Scientist: The target is a PD-(D/E)XK nuclease domain-containing protein from Ferroplasma: MPGGSGTRTGTGQELMIESLLEFNHYDYKKQVFIGKQLFNNRYKADFVVDNSIIVSLKWQQVAGTAEQKVIYEIASLIKIIENDNFKKAYVVIGGNGFSQNAKEYLFSQEHRNILKHGDLVENIGVEDFIARLNNHNL

The starting design is a 68-residue minibinder: QPDRKLRFLVYDKKTGKFYQVELDDNTVKVFESDKNGNIISSQSITFSSIDDVFEKFPDIVFLYIIRQ

A model of the two together, with the target as the first chain:
């Protein structure tokens, strides 16, 4: 049988976002390769919504390396959007794994001051992202 | 903001019951709820992750976030 034995796949956070997308009738794809990062390695988006909006979940409950990598990913997303037909990307920040200083930097959108076309990427908290999702304001 | 408790109204397609799922630091609590977002029991089930919630309730659908 092909790998669909009825068992869910993905992290609980990914399943939660997928459930919200399904309930709100979005067209979406999950875990899809959509381009190349800065160093030409492949980029796999957590979600692509309506074939135009990239969603990256950075949802950590414990400290990890995502905080150190987030600028590289933002720059990579800008490159991908500029080379294709995407409109924007959301970097969705959740959990307690990010330091307060990192959260302050991300939510201030300071990357827009240091990266050309940084306006194509918005760093957004999980609560605010889900509110936009529910209201069709993505 | 990412540091606040997040609370969701959810629906279990298998049982027809509503719950509220609360995410807090390292725990997830599930409360029985009515369809209007009122908690109907003081009892809760505590899980260590959202993954465990989906294992216990494989047919739940997250409906919307309840803003506090």
């Amino acid at each position: 049988m092909p790998g669909g034995s009825g068992t869910r796949t993905g992290t609980g956070q990914e399943l939660m976002i997928e459930s919200l997308l399904e309930f709100n009738h979005y067209d979406y794809k999950k875990q899809v390769f959509i381009g190349k990062q800065l160093f030409n390695n492949r980029y796999k988006a957590d979600f692509v919504v309506d074939n135009s909006i990239i969603v990256s979940l950075k949802w950590q409950q414990v400290a990890g390396t995502a905080e150190q990598k987030v600028i590289y990913e933002i720059a990579s997303l800008i490159k991908i959007i500029e080379n294709d037909n995407f409109k924007k990307a959301y970097v969705v920040i959740g959990g307690n794994g990010f330091s307060q200083n990192a959260k302050e930097y991300l939510f201030s959108q300071e990357h827009r001051n240091i990266l050309k076309h940084g306006d194509l990427v918005e760093n957004i908290g999980v609560e605010d992202f889900i509110a936009r999702l529910n209201n069709h304001n993505l | 903001q990412p540091d606040r408790k997040l609370r969701f109204l959810v629906y279990d397609k298998k049982t027809g019951k509503f719950y509220q799922v609360e995410l807090d630091d390292n725990t997830v609590k599930v409360f029985e709820s009515d369809k209007n977002g009122n908690i109907i029991s003081s009892q809760s089930i505590t899980f260590s992750s959202i993954d465990d919630v989906f294992e216990k309730f494989p047919d739940i659908v997250f409906l919307y976030i309840i803003r506090q």

Where do they meet?

Colleague: The binder covers a largely hydrophobic patch formed by the target's Met16, Leu20, Phe23, Trp59, Val126 and Ile130, mostly on helices, with acidic Glu127 and Asp128 alongside. All structures and binding effects here are computed rather than measured.

Scientist: True or false: Asp51Lys would cost the binder some binding.

Colleague: True, binding is predicted to fall. In the binder's helix, Asp51 hydrogen-bonds to the backbone of target Gly12. Lysine probably cannot take over that bond, though the mutant has no reliable placement to inspect.

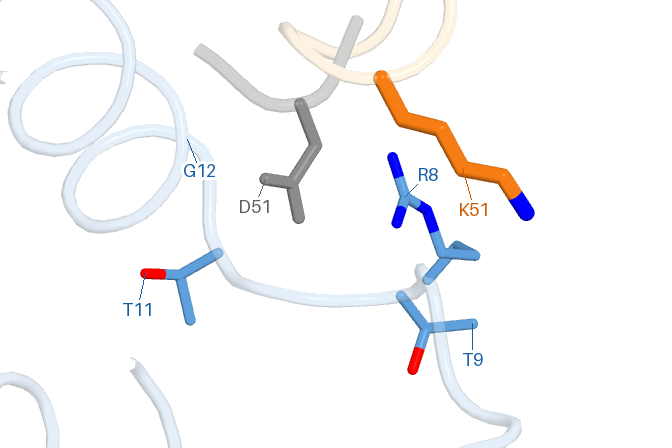
Asp51Lys, with the old side chain gray, the new one orange and target residues, including Thr11 and Gly12, blue. The close-ups each come from a single predicted structure, whose polar contacts are dashed; the discussion ignores those that don't recur across predictions.

Scientist: Is Leu6Met likely to be harmful?

Colleague: No, it is predicted to help, and becomes the running best. On the binder's first strand, methionine keeps leucine's contacts with target Val126 and Glu127 and also reaches Trp59. Its length and flexibility may outweigh the loss of binder Leu63's backbone bond to target Asn134.

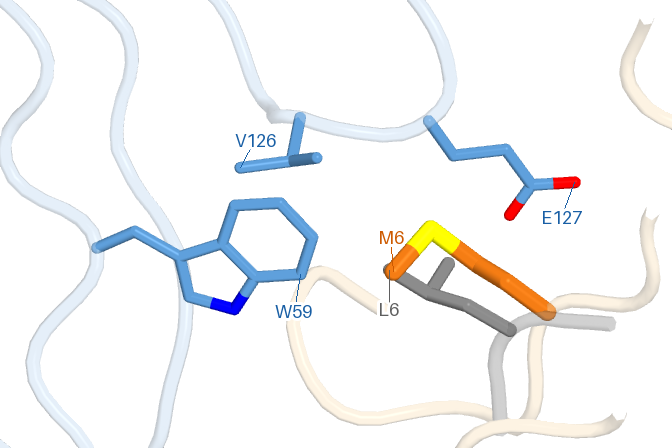
Leu6Met beside target Trp59, Val126 and Glu127.

Scientist: What would you expect from Asp25Ser+Asn26Thr?

Colleague: Expect weaker binding. In this binder loop, Asp25 rests against target Asn96, while Asn26 has no consistent partner. The mutant's placement is uncertain, and neither replacement can be blamed alone.

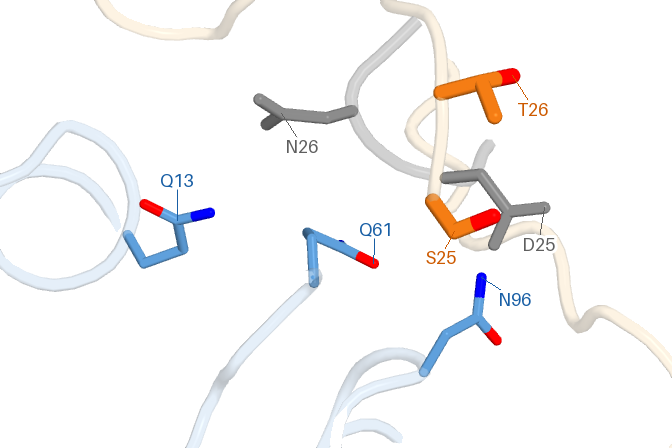
Asp25Ser+Asn26Thr overlaid on the earlier pose, near target Gln61 and Asn96.

Scientist: Does Phe62Val make a better or a worse binder?

Colleague: A far worse one, by prediction. From the binder's fifth strand, Phe62 lies against target Met16, Ser19 and Leu20. Valine is probably too small to fill that space, and no convincing complex emerges.

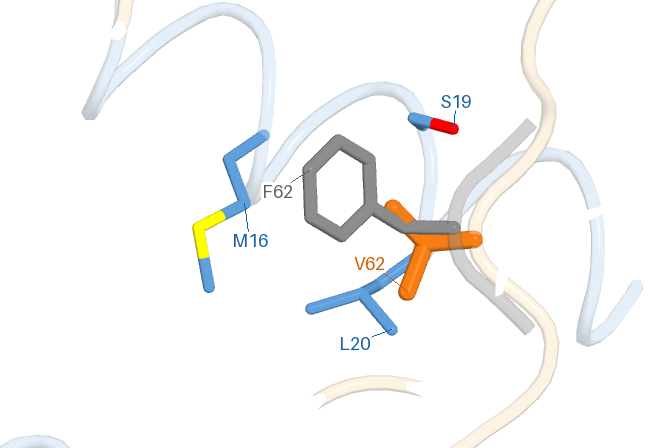
Phe62Val overlaid on the earlier pose, against target Met16, Ser19 and Leu20.

Scientist: Is the Phe8Leu mutant worse than the running best?

Colleague: No, it is predicted to bind better, so it carries forward. This first-strand position keeps target Ile130 and trades Met16 for Leu20. The smaller side chain may let the surfaces settle together: binder Met6, Asn26 and Ile50 gain contacts with target Ile130, Asn96 and Met16, respectively.

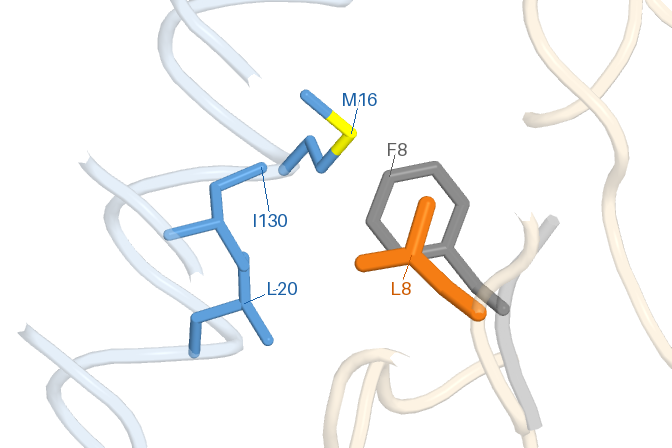
Phe8Leu among target Met16, Leu20 and Ile130.

Scientist: Would Asn26Gln+Phe54Glu disrupt binding?

Colleague: Yes, severely in the prediction, leaving no dependable pose. Binder Asn26 hydrogen-bonds to target Asn96, and Phe54, on the binder's helix, covers target Arg8, Gly12, Leu15 and Met16. Burying a charge there is plausibly costly, although the two effects are not separated.

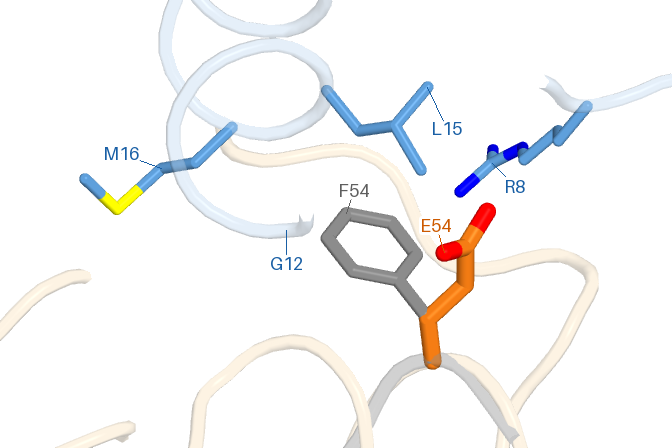
Phe54Glu overlaid on the earlier pose, by target Arg8, Gly12, Leu15 and Met16.

Scientist: True or false: Arg4Ile would cost some binding.

Colleague: False; predicted binding is retained, though the replacement is not adopted. The binder's loop arginine forms salt bridges with target Glu127 and Asp128, whereas isoleucine finds no lasting partner. Those bridges seem dispensable, perhaps because water competes for them.

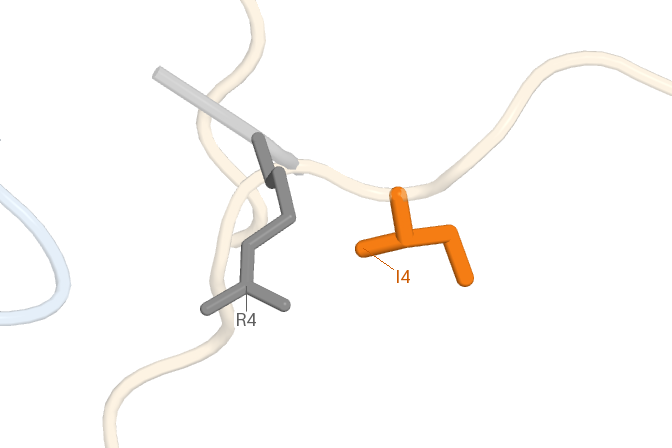
Arg4Ile, with the old binder overlaid on the new pose and no target residue close enough to draw.

Scientist: Is Lys29Arg likely to be harmful?

Colleague: No, it is predicted to be neutral, and the running best stands. Neither side chain on the binder's third strand steadily touches the target. Binder Arg67 gains a salt bridge to target Asp128, without evident benefit.

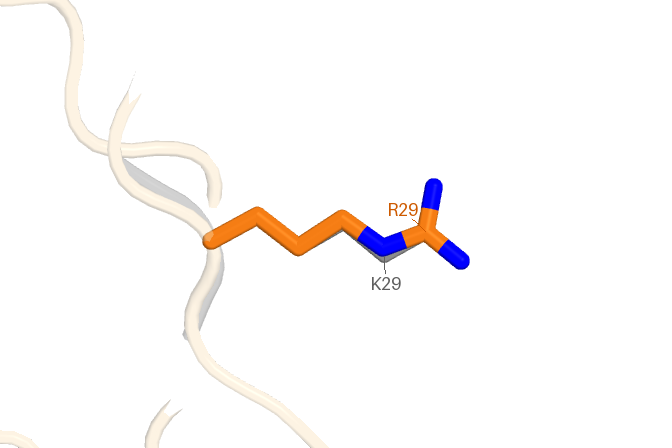
Lys29Arg, with no target residue close enough to draw.

Scientist: What would you expect from Ile60Tyr?

Colleague: Expect much weaker binding. Ile60, on the binder's fifth strand, makes a backbone hydrogen bond to target Arg8; tyrosine loses it and only grazes target Ser19. Binder Leu23 and Ile50 also lose target Met16, suggesting that the bulky ring disturbs the wider fit.

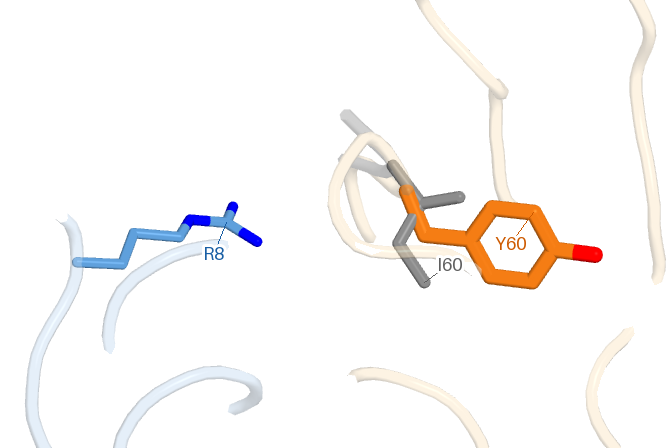
Ile60Tyr near target Arg8.

Scientist: Does Leu63Val+Tyr64Gln make a better or a worse binder?

Colleague: Neither; predicted binding stays comparable, and the pair is left behind. On the fifth strand, valine still meets target Phe23 but lacks leucine's backbone bond to Asn24. Glutamine only brushes target Asn134, where tyrosine packs, and binder Arg4 loses target Glu127. These contacts appear to tolerate change.

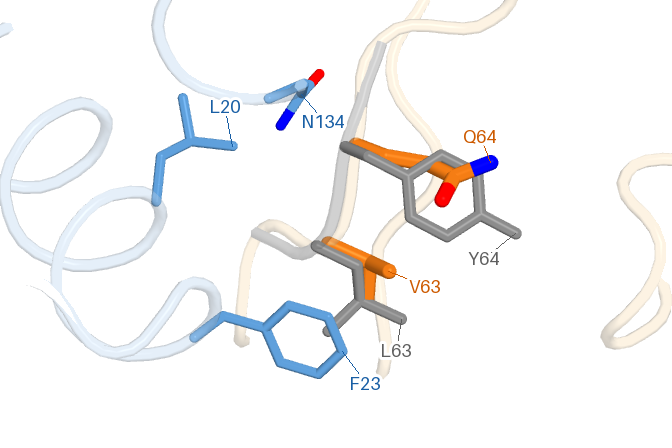
Leu63Val+Tyr64Gln beside target Leu20, Phe23 and Asn134.

Scientist: Is Met6Arg+Asp51Glu worse than the running best?

Colleague: Yes, far worse as modelled, with no settled placement. Arginine brings charge where methionine meets the target's hydrophobic Val126 and Ile130, despite Glu127 nearby. Glutamate may be too long for aspartate's bond to target Gly12. Either could be responsible.

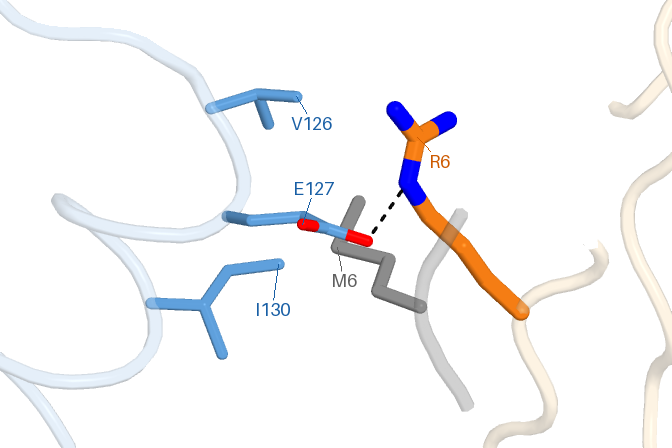
Met6Arg beside target Val126, Glu127 and Ile130.

Scientist: Would Phe54Asp+Pro58Trp disrupt binding?

Colleague: Yes, predicted binding drops sharply, and the pose becomes uncertain. Aspartate removes the ring covering target Leu15 and Met16, while tryptophan may reshape the binder loop where Pro58's backbone bonds to target Arg8. Their contributions cannot be separated.

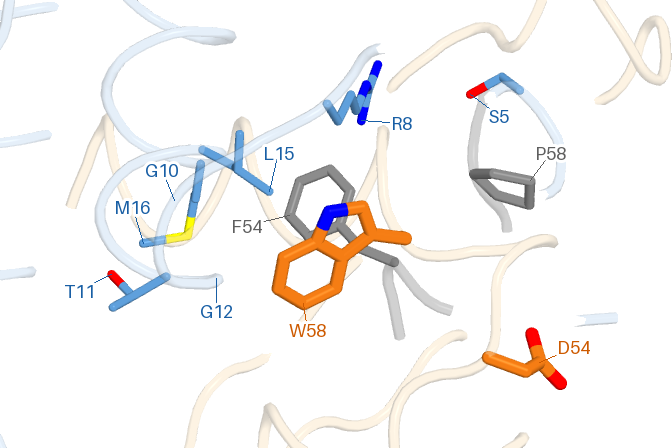
Phe54Asp+Pro58Trp overlaid on the earlier pose, near target Arg8, Gly12, Leu15 and Met16.

Scientist: True or false: Leu23Lys would cost some binding.

Colleague: True, the predicted loss is large. Leu23, on the binder's second strand, sits against target Met16. Lysine yields no trustworthy pose, probably because its charge is poorly accommodated in hydrophobic surroundings.

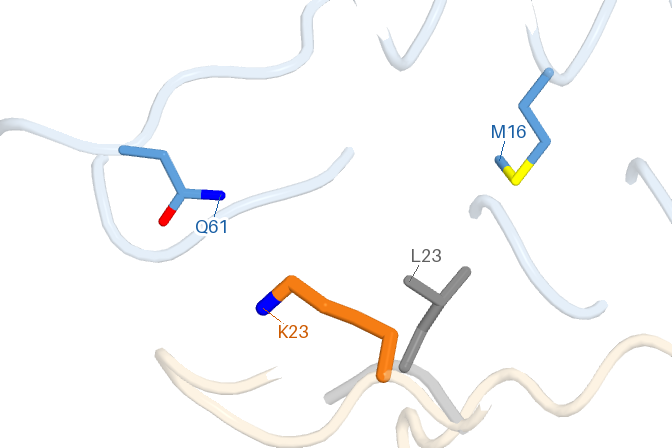
Leu23Lys overlaid on the earlier pose, near target Met16 and Gln61.

Scientist: Is Gln1Ser+Ile50Leu likely to be harmful?

Colleague: No, it is predicted to be beneficial, and both replacements carry forward. At the binder's tip, serine drops a faint contact with target Asp128. In the helix, leucine keeps target Gly12, Gln13 and Met16 but loses Trp59. These contacts do not explain the gain.

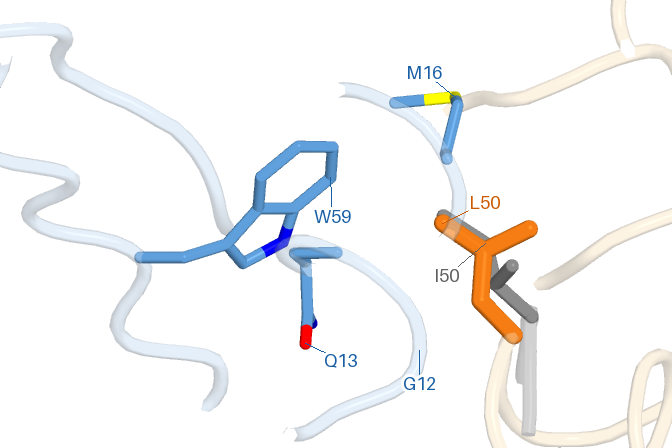
Ile50Leu with target Gly12, Gln13, Met16 and Trp59.

Scientist: What would you expect from Phe54Met?

Colleague: Expect weaker binding. Methionine retains target Gly12, Leu15 and Met16 and even adds Arg8, so hydrophobic contact alone seems insufficient. A flat, rigid ring may cover the target helix better around its small Gly12.

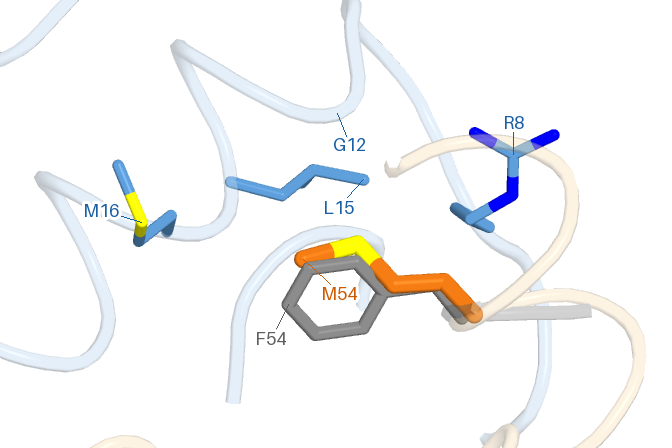
Phe54Met against target Arg8, Gly12, Leu15 and Met16.

Scientist: Does Phe62Leu make a better or a worse binder?

Colleague: A worse one, by prediction. Leucine keeps target Met16, Leu20 and the backbone bond to Ser19, but packs against Ile130 instead of Ser19. The binder shifts, and its Met6 and Leu8 lose target Ile130. As with valine, the ring's bulk appears to be missed.

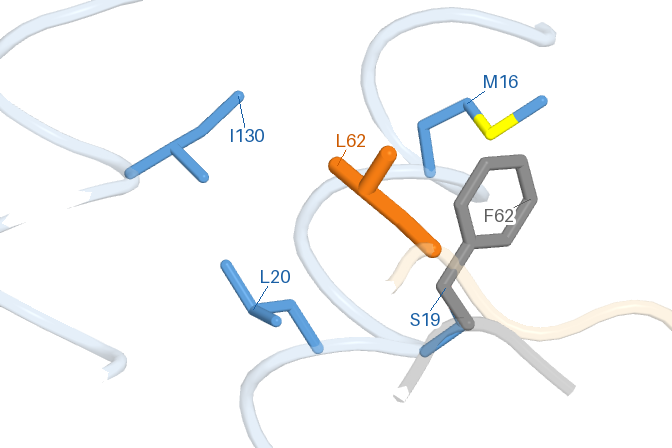
Phe62Leu among target Met16, Ser19, Leu20 and Ile130.

Scientist: Is Arg4Leu+Val10Ala worse than the running best?

Colleague: No, its computed binding is better, and both replacements are kept. Neither old residue has a steady target partner here; the new loop leucine just brushes target Gly95, and the first-strand alanine finds none. The benefit may be indirect, since binder Leu8 gains target Met16, while binder Leu23 and Leu50 gain target Trp59.

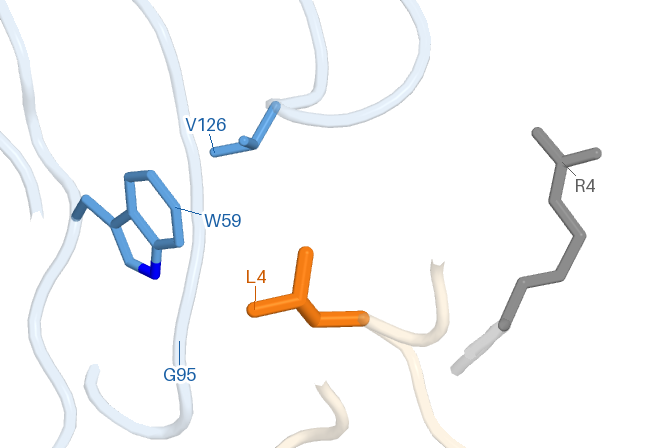
Arg4Leu, with the old binder overlaid on the new pose, near target Trp59, Gly95 and Val126.

Scientist: Would Met6His+Arg67Tyr disrupt binding?

Colleague: Yes, heavily, according to the prediction. Binder Met6 nestles against target Trp59, Val126, Glu127 and Ile130, whereas histidine scarcely reaches Glu127. In the binder's tail, tyrosine gives up arginine's salt bridges to target Glu127 and Asp128 and only skims Ala131. Lost packing and lost charge pairing could both contribute.

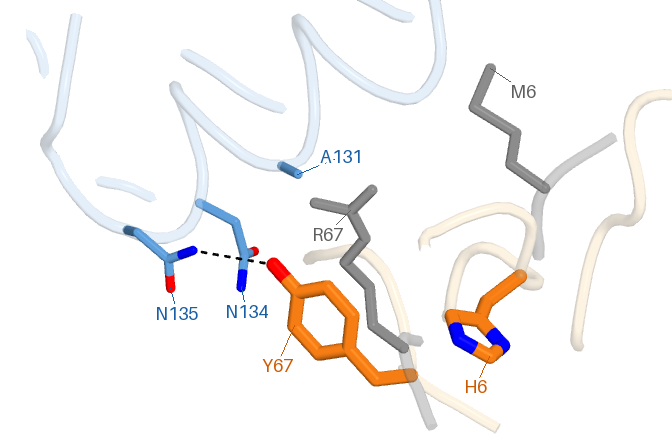
Met6His+Arg67Tyr, with the old binder overlaid on the new pose, near target Ala131, Asn134 and Asn135.

Scientist: Which design is best overall?

Colleague: The one carrying Gln1Ser+Arg4Leu+Leu6Met+Phe8Leu+Val10Ala+Ile50Leu, predicted to bind far better than the start, with a confidently modelled interface: SPDLKMRLLAYDKKTGKFYQVELDDNTVKVFESDKNGNIISSQSITFSSLDDVFEKFPDIVFLYIIRQ

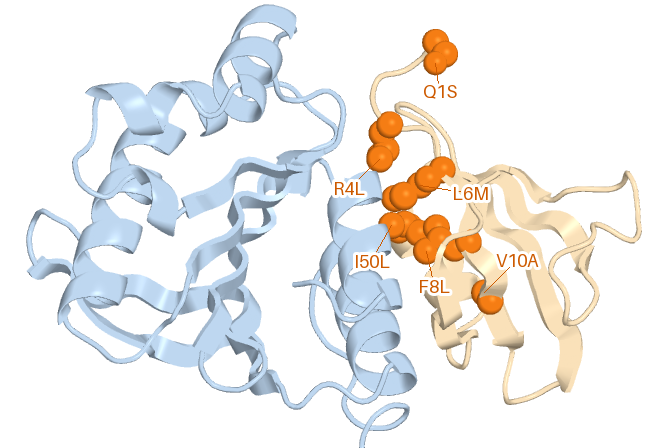
The final complex, with the target pale blue, the binder pale orange and side chains that differ from the start as orange spheres.

Scientist: What does this target want from a binder?

Colleague: The predictions favor closely fitted hydrophobic side chains over the target's Met16, Leu20, Trp59 and Ile130. On the binder, that means phenylalanine at 54 and 62, methionine at 6, and leucine at 8, 23 and 50, though Leu50 appears only in a paired replacement. Size must suit the position, since leucine improves on phenylalanine at 8 but falls short at 62.

Around that core, they favor keeping binder Asp51 for the target's Gly12 backbone, Ile60 near target Arg8 and, less certainly, the Asp25 and Asn26 loop and Arg67's salt bridges. Binder positions 4, 29, 63 and 64 look more forgiving. They argue against charges in the hydrophobic patch, smaller substitutes for the two key rings, and a bulky ring at 60.